The target is a nuclear transport factor 2 family protein from Actinomycetes.

Target sequence: MPTSASDPTRSSAEQVAAFCAALSAGRAADAQVLLAPHVTWWVGGSVPGLSGTREGLEVCDLIENVLAASTDGCLRFTPRSWTVQGSRVALEALVEAELQTGRQYRNEYHFAFTVEQQRITSVRAYLDTEHLRETFAGQEPHTY

Starting minibinder sequence: LTEEDRRLLETRAEFMGAAAKRARRKGEDFSEQKEARFAKYRRDFPGMTDEDLAAFRRRVEELE

A model of the two together, with the target as the first chain:
Amino acid sequence: MPTSASDPTRSSAEQVAAFCAALSAGRAADAQVLLAPHVTWWVGGSVPGLSGTREGLEVCDLIENVLAASTDGCLRFTPRSWTVQGSRVALEALVEAELQTGRQYRNEYHFAFTVEQQRITSVRAYLDTEHLRETFAGQEPHTY
Amino acid sequence: LTEEDRRLLETRAEFMGAAAKRARRKGEDFSEQKEARFAKYRRDFPGMTDEDLAAFRRRVEELE
């Protein structure tokens, strides 16, 4: 709970936890205010259209697109393990969503976050790339 | 515009300002992308008036 009589600075882990909670609640605005404007987000692997690095506005787009792909607008995070050293937060977490296609996304992640000046500046996401490809690539609609 | 919409737009303005700076450093033109973003946000925030969009544009320019 961040509401004390003083204005305490949140720890790096608390900022990451708030980010995950916002996504779990489908609250894009709450998630995005925790990102630095120059944030980078790397998705591991070589999955076409999904893997690679996004920066700034592209990260906002990623968040919005992922939440929109979920039937209830949420991307649920279940934290498993935290490793915290200064500005660096490593988080092992289960990430889940029921996709609009009816497919179940259920992927174990290792996230590496960097938090500077109370904002996330970098995310590296390591995950099961075959599951990512299978669940999201299977959503490709017939071209219209 | 709702209070949440205004929060989303402020974050967008910060990000757009940063994107414009980055494009300048790379020698890239951000103008077409910027205009596409303005059009997108007019659609995405249906309560946005022309005055709101003009204010948002000014805010982006302040942050460039």

All structures and effects described here are model predictions, and none has been tested experimentally.

## Mutant 1: F15L

F15, on the binder's first helix, packs against target residues L35, A36, P37, G56, L57 and C60. Changing it to leucine is expected to reduce affinity sharply. The mutant has no reliable docked position. Leucine is also hydrophobic, but its shorter, branched side chain probably fits this patch poorly.

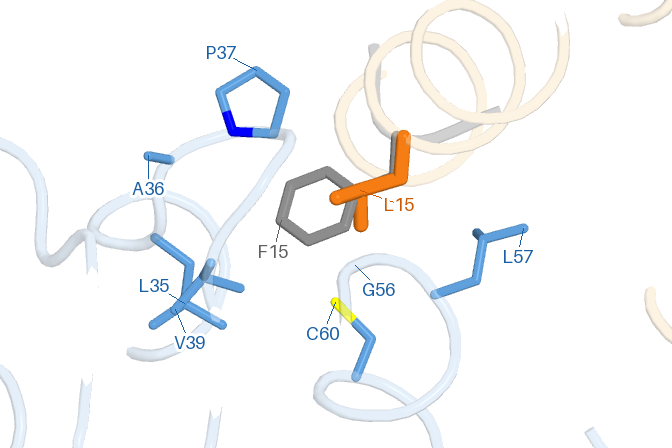
F15L beside target residues L35, P37, L57 and C60, with the old side chain gray, the new one orange and the target blue. These views use one predicted model apiece and draw its polar contacts as dashes; only those that persist from model to model count as bonds in the text.

## Mutant 2: E14K, F15L, A18K

Here F15L is joined by mutations at binder E14, which forms a salt bridge with target R119, and A18, which rests on target P37. The predicted loss is large, and again the binder's placement is uncertain. Lysine at 14 could repel R119, but F15L already does comparable harm alone, so the effect of the lysines is unknown.

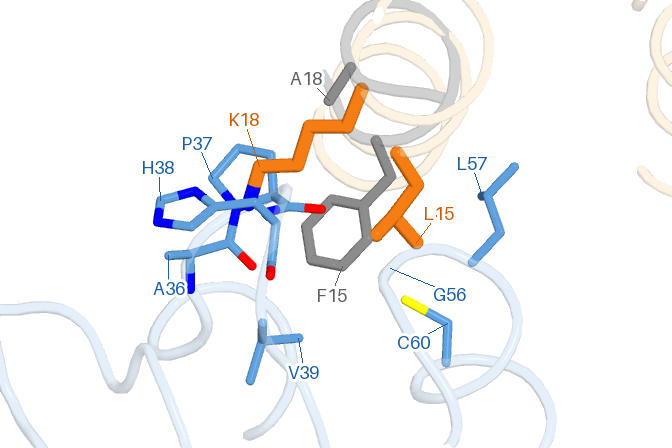
F15L and A18K laid onto the earlier design's pose, near target P37, H38 and L57.

## Mutant 3: E4F, R12E, R22M

Binder E4 only grazes target A29. R12 hydrogen-bonds to target Q32 and pairs with E64, while R22 packs and forms a salt bridge with target E55. The modelled interface deteriorates severely. F4 gains packing on A29, D30 and V33, but E12 and M22 hardly reach Q32 and E55, and binder M16 leaves L57. The lost polar interactions probably outweigh the added hydrophobic contact.

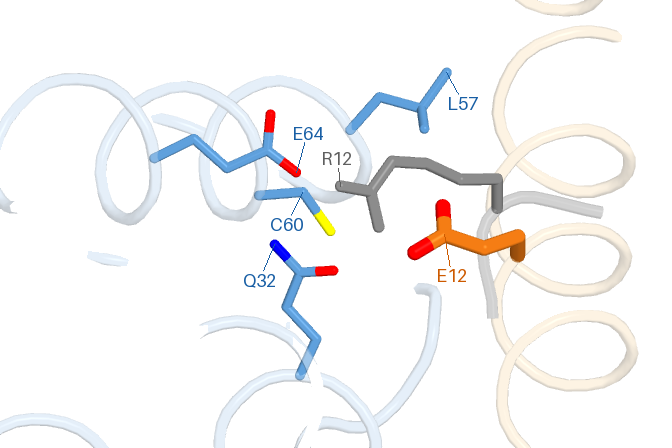
R12E with target Q32, L57, C60 and E64.

## Mutant 4: A18G

This mutation removes the methyl group that binder A18 sets against target P37. It is predicted to diminish binding greatly. G18 makes no lasting contact, and binder R12 loses its hydrogen bond to Q32. Glycine also favors helices less than alanine does, so the cost may combine lost packing with a less stable first helix.

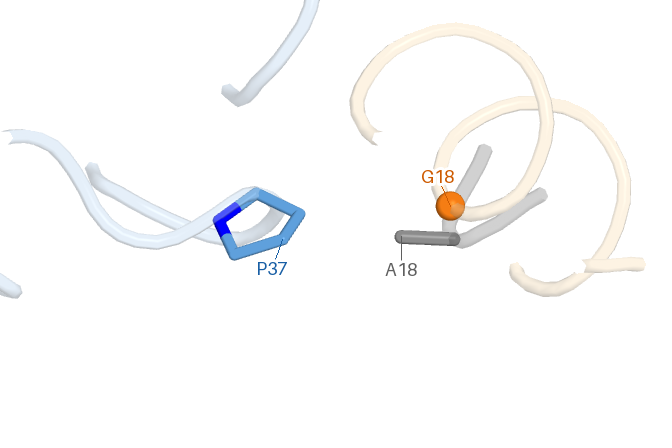
A18G next to target P37.

## Mutant 5: R37M

R37, on the binder's second helix, lies against target L57 and forms a salt bridge with D61. Methionine here gives a predicted loss. It only brushes L57 and has no interaction with D61, suggesting that a long, nonpolar chain cannot replace one that both packs and donates hydrogen bonds.

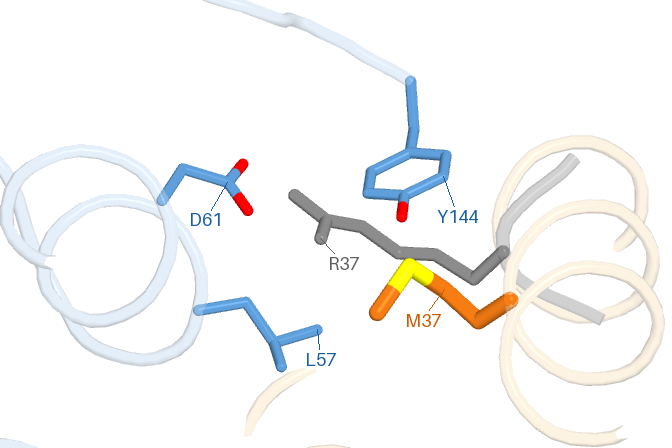
R37M near target L57, D61 and Y144.

## Mutant 6: L8F

Binder L8 packs on target A29. With phenylalanine in its place, expected affinity is essentially unchanged. The ring reaches V33 as well as A29, binder T11 shifts from Q32 to V33, and binder F30 meets L57. However, binder E4 now approaches the similarly charged target D30, so gains and costs may cancel. The starting design remains the best design so far.

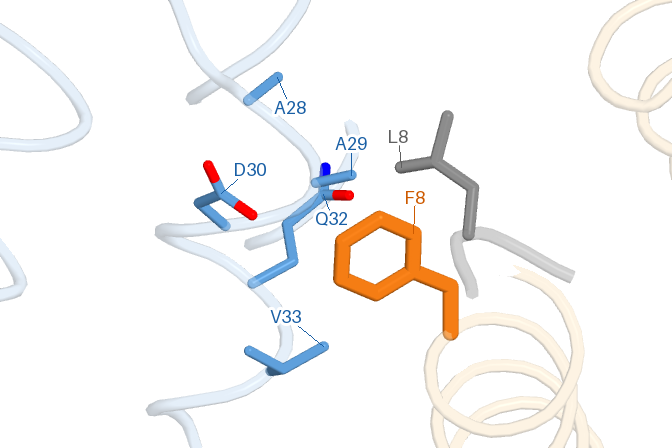
L8F with target A29, D30, Q32 and V33.

## Mutant 7: E4D, L8F, A19K

L8F, at the contact with target A29, is now combined with mutations at binder E4 and A19, which lightly touch target A29 and L57 respectively. Affinity is expected to fall steeply. D4 has no stable contact, F8 stays on A29, and K19 gains a salt bridge with E58. These contacts do not explain the loss, but they show that a new salt bridge is no guarantee of improvement.

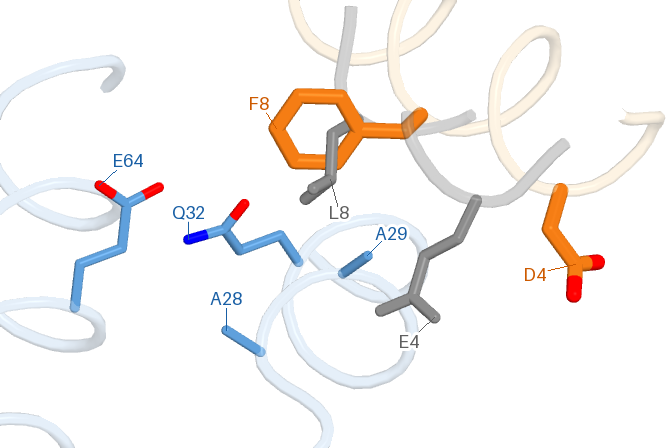
L8F and E4D with target A28, A29, Q32 and E64.

## Mutant 8: R12E

On its own, R12E reverses the charge of the binder residue that engages target Q32 and E64. The modelled interface deteriorates. E12 scarcely meets Q32, the salt bridge disappears, and binder M16 again loses L57. Acidic E64 probably calls for a positive partner. The loss is smaller than in mutant 3, suggesting that E4F, R22M or both added to the damage there.

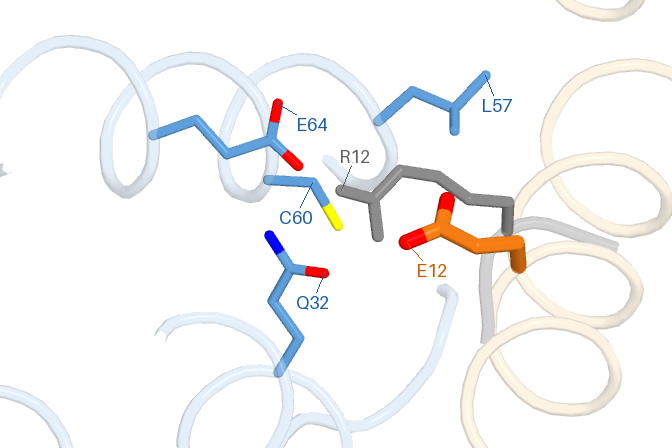
R12E near target Q32 and E64.

## Mutant 9: R7N, L8Y, A19V

Binder R7 forms a salt bridge with target D30, L8 sits on A29, and A19 skims L57. Replacing all three is predicted to diminish binding drastically. No dependable pose emerges, so new contacts cannot be read. Removing the charge opposite D30 may matter, as may valine's weak preference for helices, but neither is isolated.

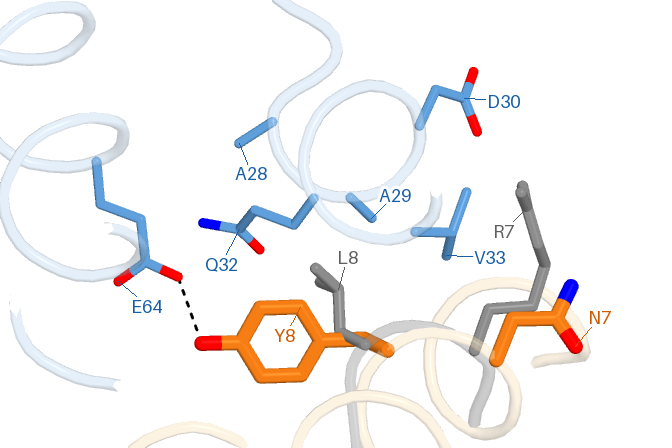
L8Y and R7N with target A29, D30, Q32 and V33.

## Mutant 10: E4A, R12K, R37Y

These mutations alter binder E4, at the edge of target A29; R12, the partner of Q32 and E64; and R37, the partner of L57 and D61. Together they are expected to enhance affinity. K12 keeps both polar interactions, Y37 packs on L57 and hydrogen-bonds to D61, and A4 makes no steady contact. Binder T11 moves from Q32 to V33.

Tyrosine plausibly suits its site by offering a ring to the leucine and a hydroxyl to the aspartate, while E4A removes a negative charge from the neighborhood of D30. The gain cannot be assigned to any one mutation, and all three are carried forward in the best design so far.

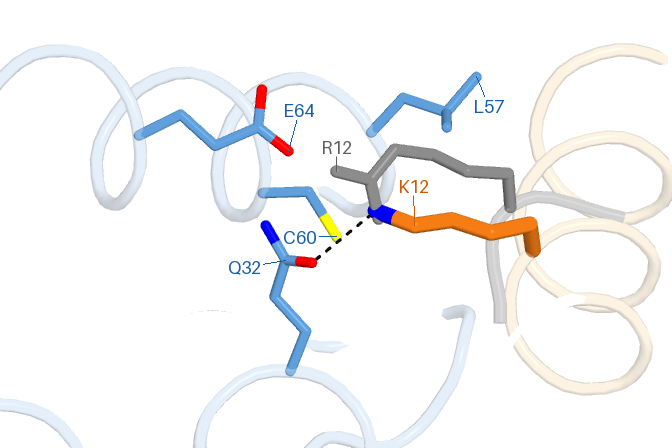
R12K with target Q32, L57, C60 and E64.

## Mutant 11: A18G

In this new background, binder A18 still rests on target P37. Glycine brings a predicted loss, though a smaller one than in mutant 4. The P37 contact vanishes once more, supporting the idea that even one methyl group is useful here, for packing, helix stability or both.

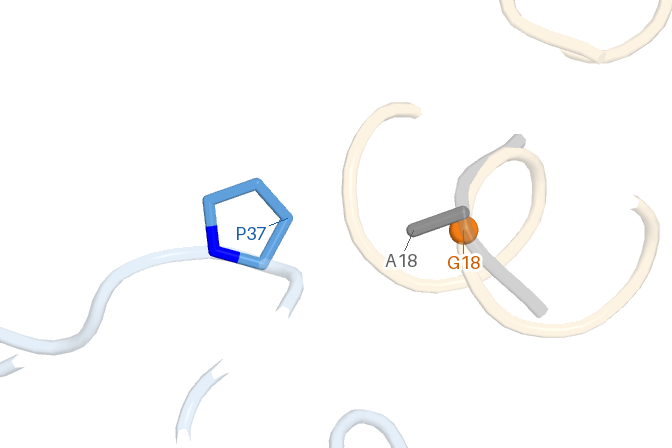
A18G opposite target P37.

## Mutant 12: L8T, E14M, F15I

Binder L8 contacts target A29, E14 packs on P37 and pairs with R119, and F15 covers the patch between L35 and C60. The modelled interface deteriorates badly. T8 and M14 retain packing, but the R119 salt bridge is gone, and I15 keeps P37, G56 and L57 while losing L35, A36 and C60. Both the missing charge and isoleucine's shorter reach could contribute.

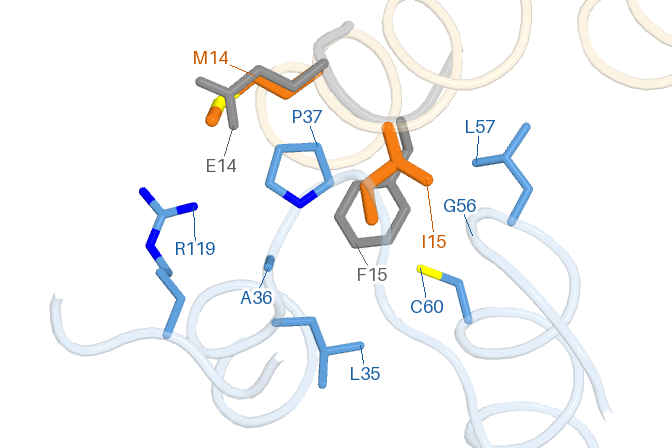
F15I and E14M with target L35, P37, L57, C60 and R119.

## Mutant 13: L8I, E14Q, Y37F

These conservative mutations affect binder L8 on target A29, E14 on P37 and R119, and Y37 on L57 and D61. They are expected to reduce affinity. All three new residues still pack, but Q14 lacks the salt bridge to R119, F37 lacks the hydrogen bond to D61, and binder T11 loses V33. Similar shape apparently does not make up for the missing polar interactions.

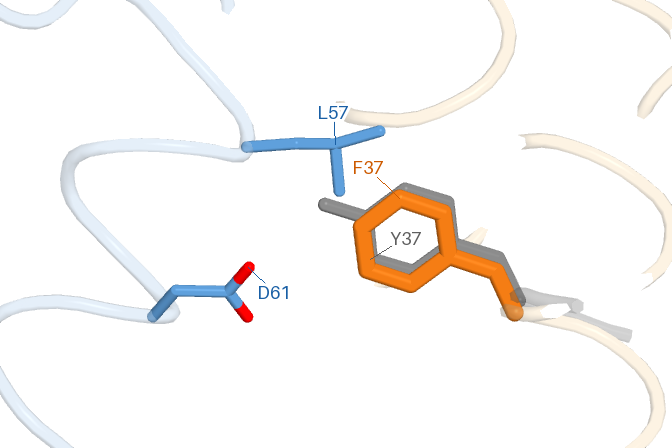
Y37F beside target L57 and D61.

## Mutant 14: D5E

Binder D5, early in the first helix, has no regular contact with the target. Lengthening it to glutamate leaves predicted binding about the same. E5 also stays clear of the target and keeps the same charge, which probably explains the indifference. The mutation is not kept.

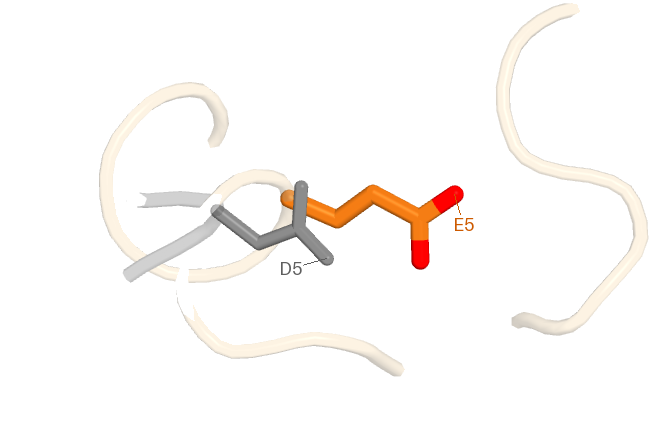
D5E, with no target residue close enough to be drawn.

## Mutant 15: L8D, F15V, Y37F

Binder L8 packs on target A29, F15 on the patch around P37 and L57, and Y37 on L57 while hydrogen-bonding to D61. Mutating them together produces a large predicted loss, with no trustworthy docking. Aspartate puts a charge at a nonpolar contact, valine is much smaller than phenylalanine, and F37 has no hydroxyl. Any of these could be responsible.

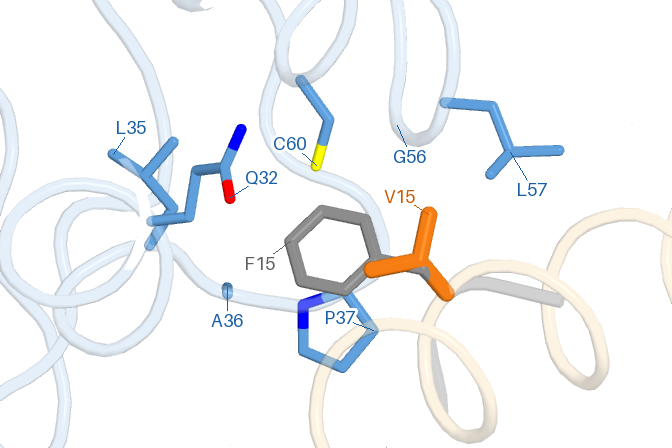
F15V with target L35, P37, L57 and C60.

## Mutant 16: F15M

Methionine replaces the binder's F15 ring, which contacts target L35, A36, P37, G56, L57 and C60. This is predicted to boost binding. M15 keeps all of those partners except A36, and binder L8 adds packing on Q32. Unlike leucine, isoleucine and valine, methionine is unbranched, so it may reach across the patch as phenylalanine does while adapting better to its shape. F15M joins the best design so far.

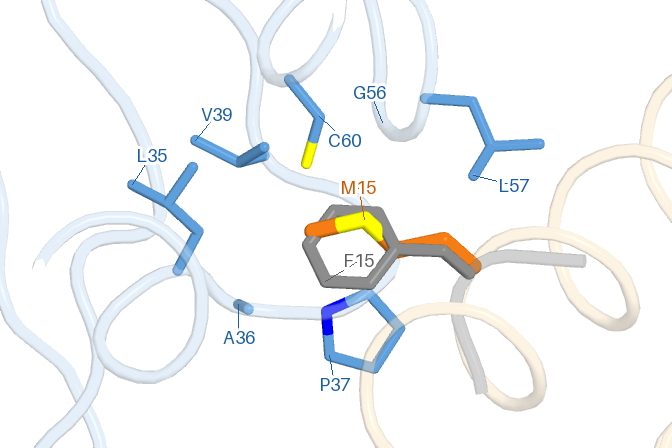
F15M among target L35, P37, G56, L57 and C60.

## Mutant 17: L8M, M15V, A18F

Binder L8 now lies on target A29 and Q32, M15 spans the patch from L35 to C60, and A18 touches P37. The three mutations are expected to reduce affinity substantially. M8 trades Q32 for A28, V15 loses L35 and G56, and F18 spreads over P37, H38 and E55. Extra contact at 18 may fail to offset an underfilled site at 15, or the bulky ring may itself be unfavorable.

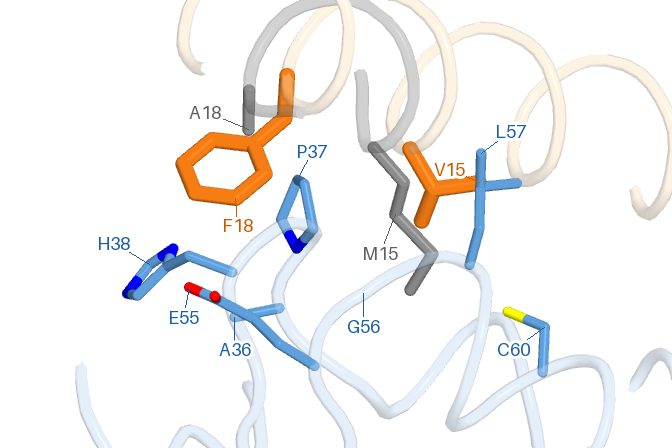
M15V and A18F with target P37, H38, E55, L57 and C60.

## Mutant 18: Y37D

Binder Y37 packs against target L57 and D61 and hydrogen-bonds to the latter. With aspartate, the modelled interface deteriorates. D37 hardly reaches L57 and loses D61, although binder D44 is no longer close to the like charge of E64. A short, negative side chain seems ill suited to a site made of a leucine and another acid.

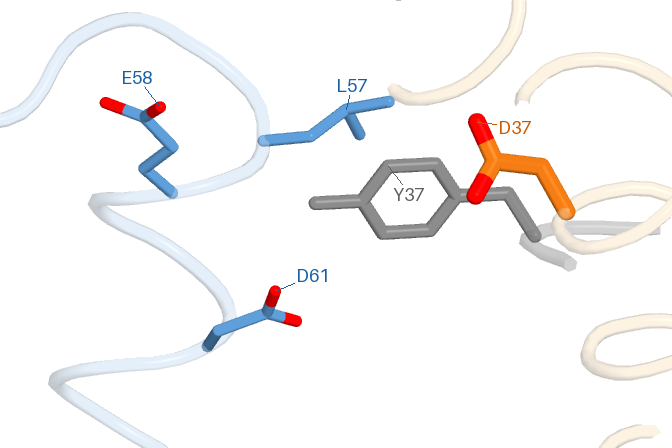
Y37D near target L57, E58 and D61.

## What the target wants

The best design overall is mutant 16, carrying E4A, R12K, F15M and R37Y. Its interface is confidently modelled, and it is predicted to bind far better than the starting design.

Final sequence: LTEADRRLLETKAEMMGAAAKRARRKGEDFSEQKEAYFAKYRRDFPGMTDEDLAAFRRRVEELE

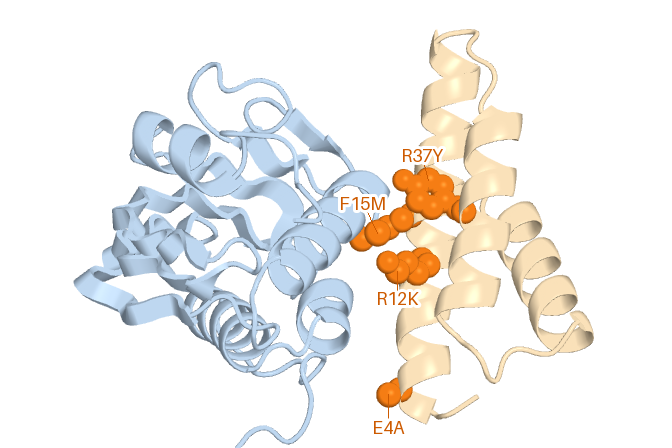
The final complex, with the target pale blue, the binder pale orange and side chains that differ from the start as orange spheres.

The predictions favor a hydrophobic side chain with good reach at binder position 15, against target L35, P37, G56, L57 and C60. Methionine does best, followed by phenylalanine. Alanine at 18 is preferred to glycine against target P37. Binder L8, T11 and M16 extend the packing to A29, Q32, V33 and L57, with phenylalanine tolerated at 8.

Around this core, the predictions favor lysine or arginine at binder position 12 for target Q32 and E64, and a residue at 37 that both packs on L57 and donates a hydrogen bond to D61, as tyrosine and arginine can. Binder E14 and R22 complement target R119 and E55, though they are only ever changed alongside other residues. Binder K40 also pairs with E64, while nearby D44 remains a possible source of repulsion.

The choices to avoid, on these predictions, are branched aliphatic residues at 15, glycine at 18, acids at 12 or 37, and replacements that keep packing but give up a polar partner.